Engineer: The target is an ester cyclase from the Terrabacteria group: MPDTELERNKAVVRRMVDEVLNEGRLDAIDELYAPALAAGARRWIAPFRASFPDMHMDVVDLIAEGDKVVGRFTCSGTHLGEWLRDAPTGRRFEKVDEVYIFRLRAGRIIHAWGIEDTLGRLEQLGLR

The starting minibinder is: GDDDDDDLNITLIYDDDGDIVAMIVEDDDDDDDRDDNLKIRITQDDDGNLAMITELSLNPDAQ

Computed backbone of the complex, before any changes:
Amino acid sequence: MPDTELERNKAVVRRMVDEVLNEGRLDAIDELYAPALAAGARRWIAPFRASFPDMHMDVVDLIAEGDKVVGRFTCSGTHLGEWLRDAPTGRRFEKVDEVYIFRLRAGRIIHAWGIEDTLGRLEQLGLR
Amino acid sequence: GDDDDDDLNITLIYDDDGDIVAMIVEDDDDDDDRDDNLKIRITQDDDGNLAMITELSLNPDAQ
Repeated sequence: MPDTELERNKAVVRRMVDEVLNEGRLDAIDELYAPALAAGARRWIAPFRASFPDMHMDVVDLIAEGDKVVGRFTCSGTHLGEWLRDAPTGRRFEKVDEVYIFRLRAGRIIHAWGIEDTLGRLEQLGLR
Repeated sequence: GDDDDDDLNITLIYDDDGDIVAMIVEDDDDDDDRDDNLKIRITQDDDGNLAMITELSLNPDAQ
């Protein structure tokens, strides 16, 4: 895959972090995800933002190879809405580790898989 | 508030102290025309860490 396409794919993921996750521009999902995946992306992202409306994702690493981008992220936010059936605590979590692998086609996300340190988040919120 | 029926099946598993140790969120089986598939689960690893694993994919019929 040409180097410029790898940089394009990383830029798509960075826009998703900046615009959708950090700024809450959920309409940007329609630009960054394949059309058939957009509804699922909304079902994934919108509830998390409702629970943590001031969430902020930092990009620690982005690595592109082939049609994939791997991101290492940290996430911070304030527990202001229900999450995992727990009423909001008003507490913050900071720099919780997340890793995601995205696949892209024609500049749009067509698959996402990731893992998050949920014990760390729960402990910081006082829910563990 | 927002009354979106997400057509998601949610299963929660708790330990003896009442703490969540597993969760599975999957699309409802009855929604067979959906183009995408969202799976979210919380699981415990071999070291006792709780991790959330998320996968968003295209259903085979959407291709």

Every structure and outcome here is a computed prediction, with no assay behind it.

What does the binder swap Asp19Arg do?

Analyst: Predicted binding is essentially unchanged, so the starting design remains the incumbent. The binder's loop residue Asp19 forms a salt bridge with the target's Arg128. Arginine keeps the packing but puts like charges together, which suggests the bridge contributes little.

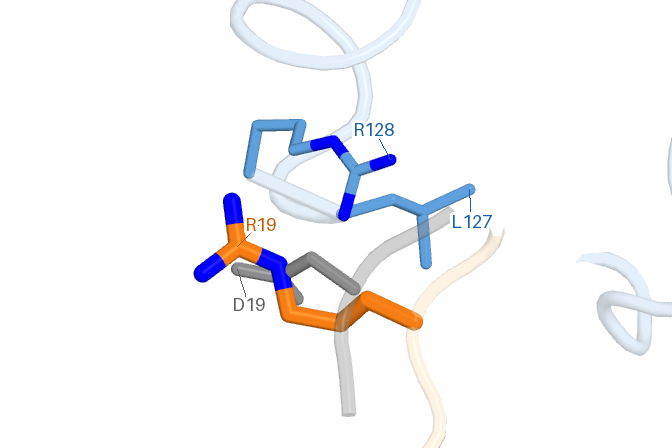
Asp19Arg, with the old side chain in gray, the new one in orange, and the target's Leu127 and Arg128 in blue. Throughout, dashed lines are the polar contacts of just the one model drawn; the text follows the consensus of the predictions, so the two can differ.

Engineer: And Leu56Tyr, in the binder's fourth strand?

Analyst: Predicted affinity falls sharply, and the swap is dropped. Leu56 nestles against the target's helical Leu37, Gly40 and Ala41, while its backbone pairs with target Ala112. The mutant cannot be placed reliably, perhaps because tyrosine is too bulky for that space.

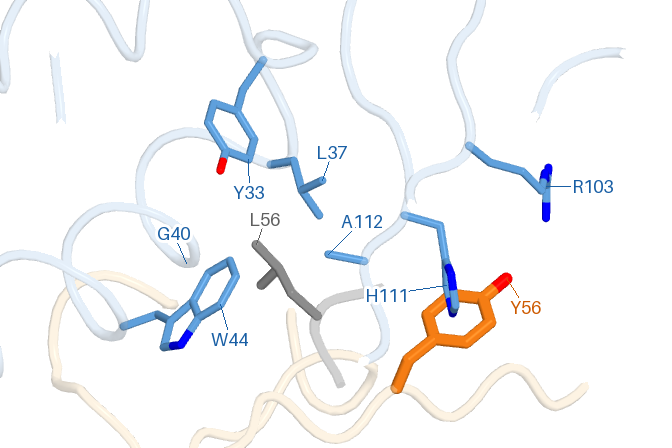
Leu56Tyr laid onto the earlier pose, near target Leu37, Gly40, Trp44 and Ala112.

Engineer: What about Met52Ile/Leu56Phe?

Analyst: This is a far poorer predicted binder, so the incumbent stays. Met52 normally rests against target Leu84 and Glu116, with backbone hydrogen bonds to Glu116 and Thr118. Again no dependable binding arrangement emerges. Another ring at 56 is suspect, but Met52Ile could also contribute.

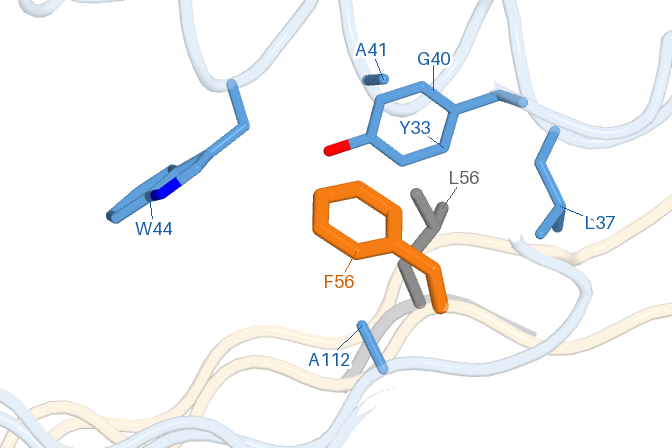
Leu56Phe near target Leu37, Gly40, Ala41 and Trp44.

Engineer: How does Asp36Tyr/Leu58Ile fare?

Analyst: Predicted binding is stronger, making this the incumbent. In the binder's third strand, Tyr36 trades aspartate's salt bridge to target Arg43 for a hydrogen bond and loses a bond to Gly40's backbone. It still covers target Leu37 and Gly40, and adds Ala39. Ile58 keeps target Ala36 and Leu37 and reaches Ile110, while binder Asp6 gains a backbone bond to Arg43. Broader nonpolar coverage plausibly helps, though neither swap is isolated.

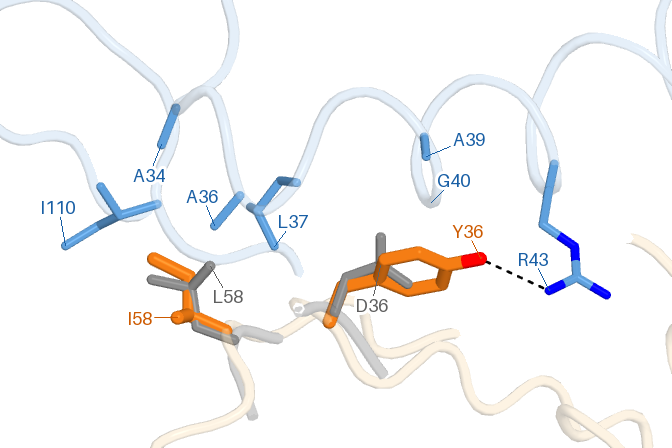
Asp36Tyr/Leu58Ile with target Ala36, Leu37, Ala39, Gly40, Arg43 and Ile110.

Engineer: What happens with Asp19Tyr?

Analyst: Predicted affinity holds level, and Asp19 stays. Tyrosine leans on target Arg128 without the salt bridge, and binder Leu50 stops packing against target Thr118, at no evident net cost.

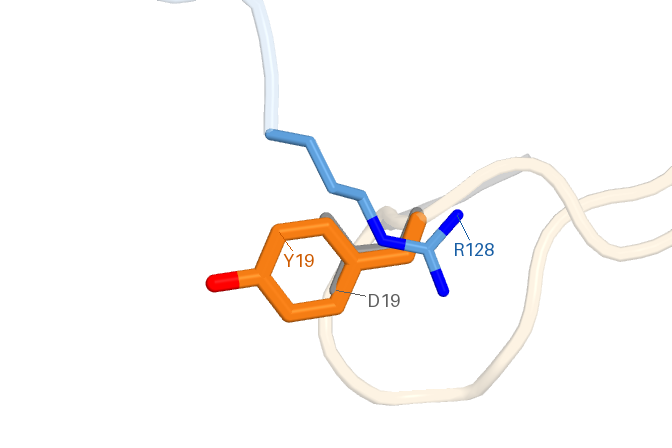
Asp19Tyr beside target Arg128.

Engineer: And Asp7Met/Leu50Trp?

Analyst: The pair is predicted to destabilize the complex and is discarded. Met7 retains the backbone bond to target Arg43. Trp50 extends to target Leu122, and binder Thr54 picks up target Tyr100, but position 50 loses its backbone pairing with target Thr118. That loss may outweigh the added packing, though either swap could be responsible.

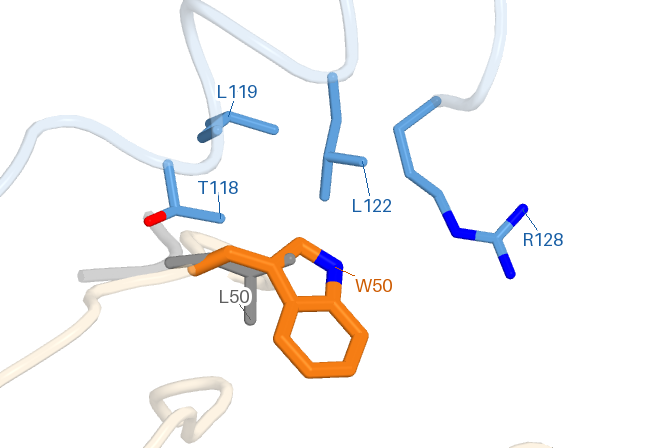
Leu50Trp with target Thr118, Leu119 and Leu122.

Engineer: What comes of Tyr36Met/Leu38Arg/Glu55Arg?

Analyst: Predicted binding is much weaker, leaving the incumbent in place. Besides the Tyr36 ring, the mutant gives up Leu38, which lies against target Arg43 and Trp44, and Glu55, which hydrogen-bonds to target His111 and touches Trp113. Its position on the target is uncertain. Positive charge near Arg43 may hurt, but the swaps cannot be separated.

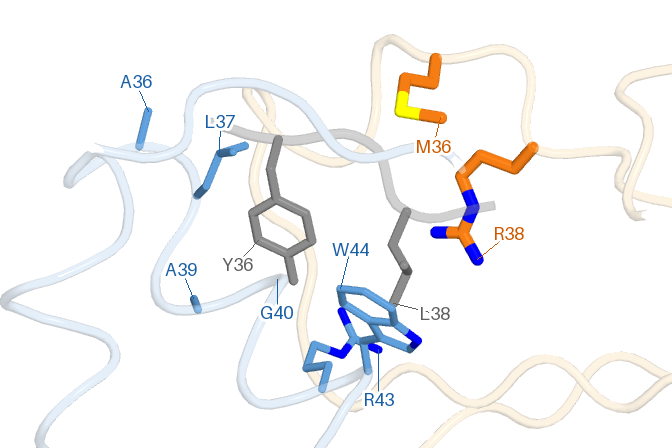
Tyr36Met and Leu38Arg laid onto the earlier pose, near target Leu37, Gly40, Arg43 and Trp44.

Engineer: How about Leu12Tyr/Ile20Leu/Asp27Pro?

Analyst: Predicted affinity rises, and all three carry forward. Tyr12, in the first strand, keeps contact with target Arg85 and adds Leu84. Leu20 also settles against Leu84, preserving its backbone bond to target Arg128. Pro27 abandons a salt bridge with target Arg43. Better burial of the greasy Leu84 may explain the gain, though no single swap can claim it.

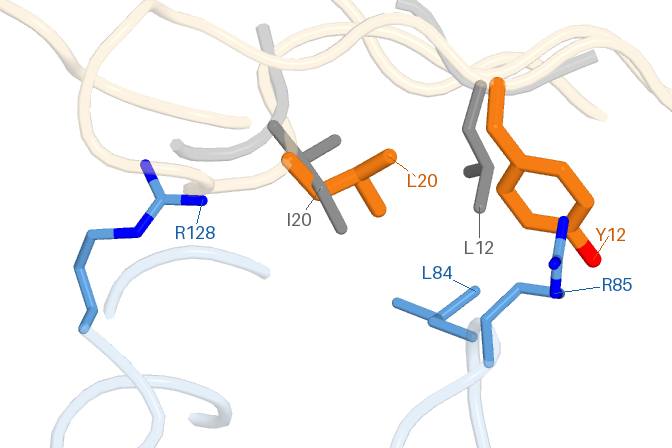
Ile20Leu and Leu12Tyr with target Leu84, Arg85 and Arg128.

Engineer: What does Ile10Glu do?

Analyst: It is predicted to stabilize the complex and joins the incumbent. Ile10, in the first strand, has no lasting contact with the target, whereas glutamate forms a salt bridge with target Arg43. That pairing may outweigh the loss of binder Tyr36's hydrogen bond to Arg43 and binder Met23's contact with target Leu84.

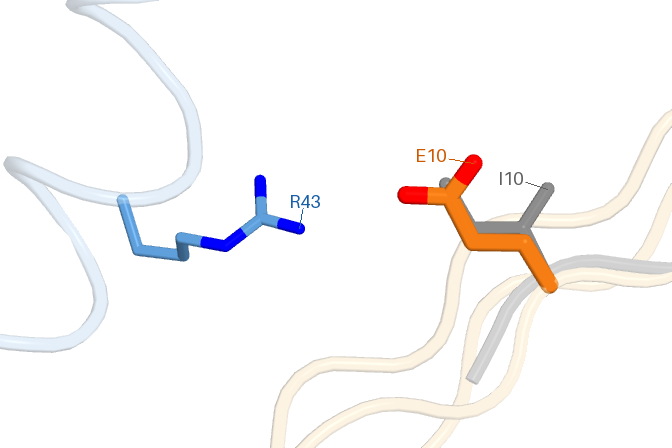
Ile10Glu beside target Arg43.

Engineer: And Gly48Met/Met52Phe?

Analyst: Predicted affinity drops steeply, so both are rejected. Position 48 only grazes target Leu119 either way. Phe52 keeps its backbone bonds and adds packing against target Trp83 and Thr118, so the contacts do not explain the fall.

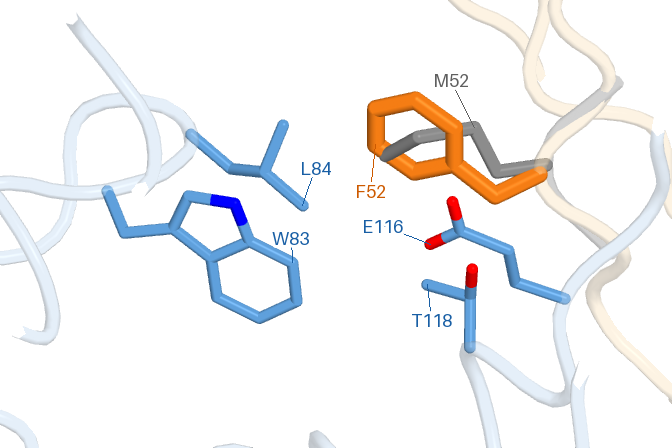
Met52Phe with target Trp83, Leu84, Glu116 and Thr118.

Engineer: Does Asp19Glu change anything?

Analyst: Predicted binding stays about the same, as does the incumbent. In the current model Asp19 merely packs against target Arg128. The longer glutamate restores the salt bridge without apparent benefit.

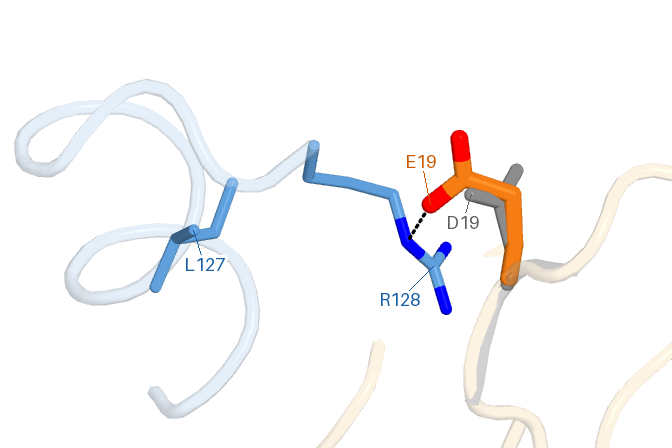
Asp19Glu near target Leu127 and Arg128.

Engineer: What about Asn59Ala?

Analyst: The mutant is a better predicted binder and becomes the incumbent. Neither side chain at this loop position holds a contact with the target. Elsewhere, binder Tyr36 and the backbone of Asp7 regain hydrogen bonds to target Arg43, so the effect is presumably indirect.

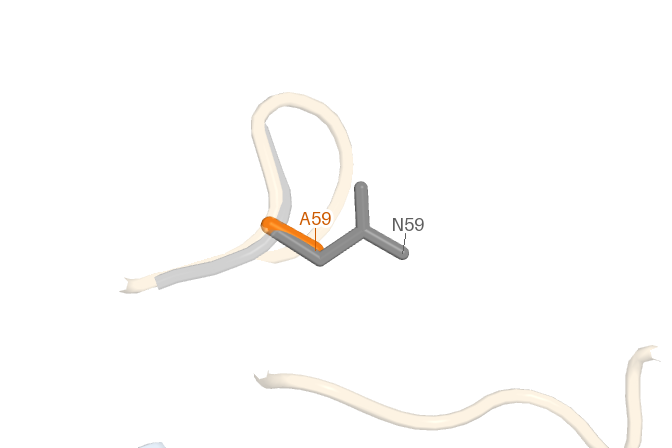
Asn59Ala, with no target residue close enough to be drawn.

Engineer: How does Asp7Ala/Ala51Ser do?

Analyst: Predicted affinity hardly moves, and neither is kept. Ala7 preserves the bond to target Arg43, which uses the binder's backbone. Ser51, small like alanine, still sits against target Ile115.

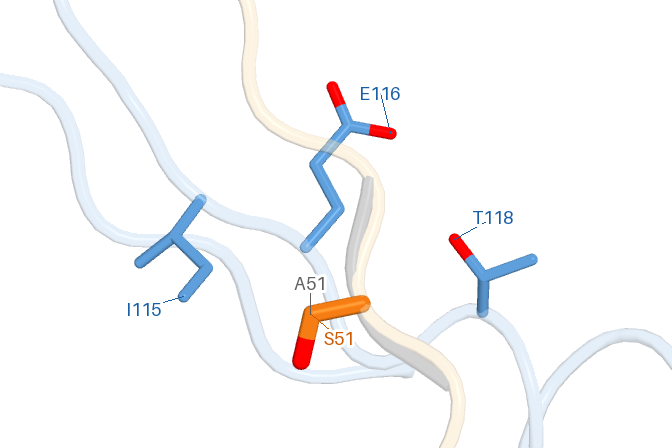
Ala51Ser with target Ile115, Glu116 and Thr118.

Engineer: And Asp19Asn?

Analyst: The complex is predicted to be about as stable, so Asp19 remains. The incumbent shows the salt bridge to target Arg128 again, and neutral asparagine removes it while keeping the packing. Charge seems unimportant here.

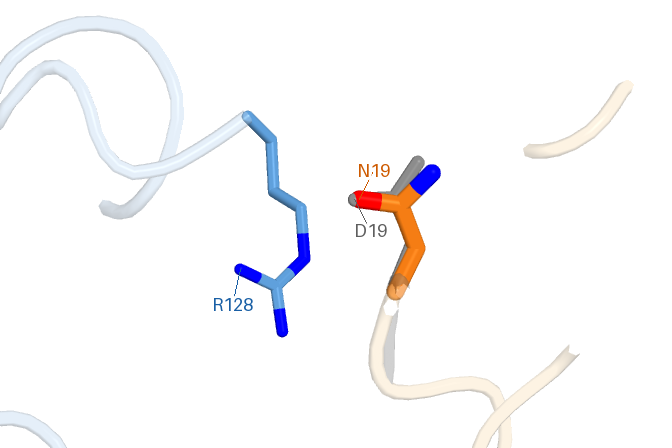
Asp19Asn beside target Arg128.

Engineer: What happens with Ile40Met/Ile42Leu/Ala51Ser?

Analyst: Predicted binding weakens, and the incumbent stands. In the third strand, Met40 loses a faint touch on target Trp44, and Leu42 shifts from target Leu84 to Thr118. Ser51 stays on target Ile115. Binder Tyr36 loses its bond to target Arg43, and Asp7 exchanges its backbone bond there for a salt bridge. Since Ala51Ser was tolerated earlier, the isoleucine swaps are likelier causes.

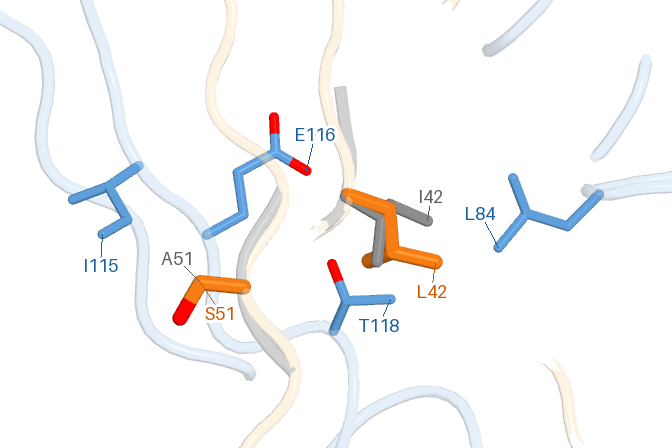
Ala51Ser and Ile42Leu with target Leu84, Ile115 and Thr118.

Engineer: What about Asp7Ala/Asp19Asn/Asn49Leu?

Analyst: This is a poorer predicted binder and is set aside. Ala7 lets go of target Arg43, Asn19 lacks the bridge to target Arg128, and binder Leu50 loses packing against target Thr118. Position 49, in the fourth strand, only brushes target Leu119 before and after. The other swaps were tolerated earlier, which points tentatively to Asn49Leu.

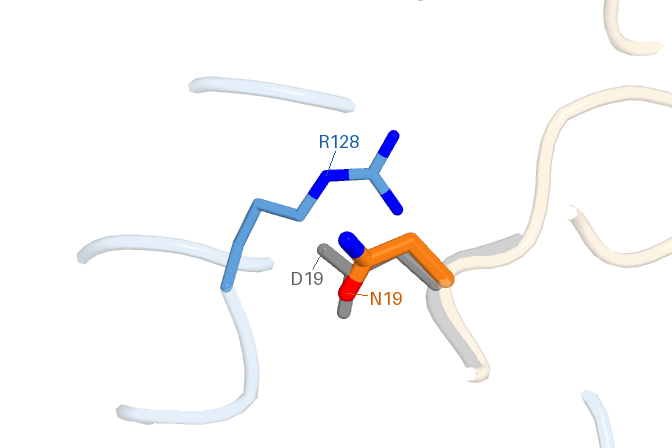
Asp19Asn next to target Arg128.

Engineer: And Asn49Leu alone?

Analyst: It is predicted to destabilize the complex severely, so Asn49 stays. The slight contact with target Leu119 is unchanged, yet binder Asp7 and Tyr36 lose their hydrogen bonds to target Arg43. Asparagine may support the binder's shape, but the local contacts offer no explanation.

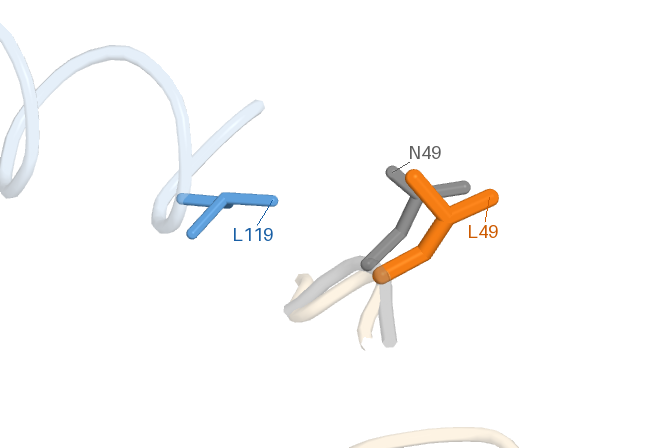
Asn49Leu near target Leu119.

Engineer: How does Asp5Glu/Asn49Leu fare?

Analyst: Predicted affinity falls, and the incumbent is retained. Glu5, in the opening loop, just reaches target Arg43, which Asp5 does not steadily contact. Leu49 still skims target Leu119, while binder Asp7 loses its bond to Arg43 and Leu50 its packing on target Thr118. Leu49 is again the likely liability.

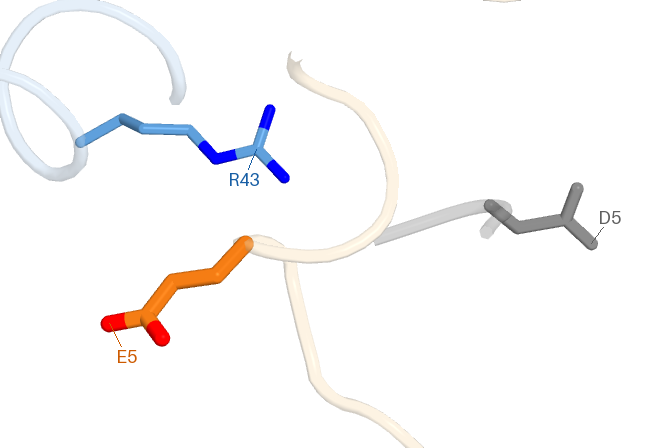
Asp5Glu near target Arg43, with the old binder laid onto the new pose.

Engineer: Which design comes out best overall?

Analyst: The one carrying Ile10Glu/Leu12Tyr/Ile20Leu/Asp27Pro/Asp36Tyr/Leu58Ile/Asn59Ala. Its predicted binding is far stronger than the starting design's, and its interface is modelled with confidence. The sequence is: GDDDDDDLNETYIYDDDGDLVAMIVEPDDDDDDRDYNLKIRITQDDDGNLAMITELSIAPDAQ

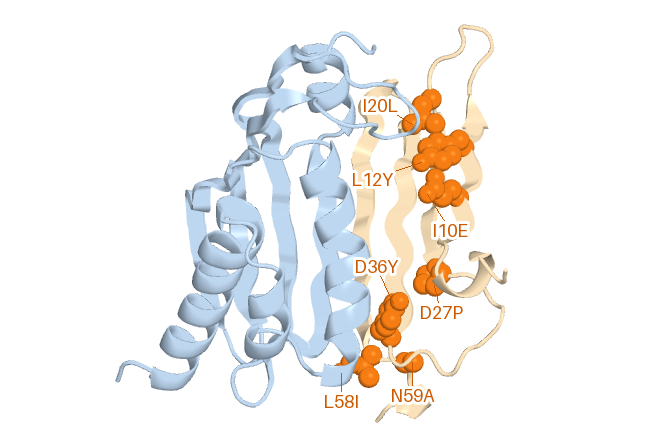
The final complex, with the target pale blue, the binder pale orange, and side chains that differ from the start as orange spheres.

Engineer: So what does this target want from a binder?

Analyst: The predictions favor a strand whose backbone pairs with the target from Ala112 to Leu119, here through binder Leu50, Met52, Thr54 and Leu56. Along it, they favor a small residue at 51, Ile53 against target Trp113 and Ile115, and Glu55 bonding to target His111.

On the target's helix around Leu37 and Gly40, they favor aliphatic side chains at binder 56 and 58 and tyrosine at 36, with Leu38 against target Trp44. Target Leu84 suits hydrophobic cover from binder Tyr12, Leu20 and Ile42. Target Arg43 suits hydrogen-bond acceptors and nearby negative charge, although binder Glu10's salt bridge is absent from the final model. Binder position 19 tolerates every charge tried, and alanine is preferred to asparagine at 59.

The predictions argue against tyrosine at binder 56 and leucine at 49. They also caution against aromatic rings generally at 50, 52 and 56, and arginine at 38 or 55, though that evidence comes from combined swaps.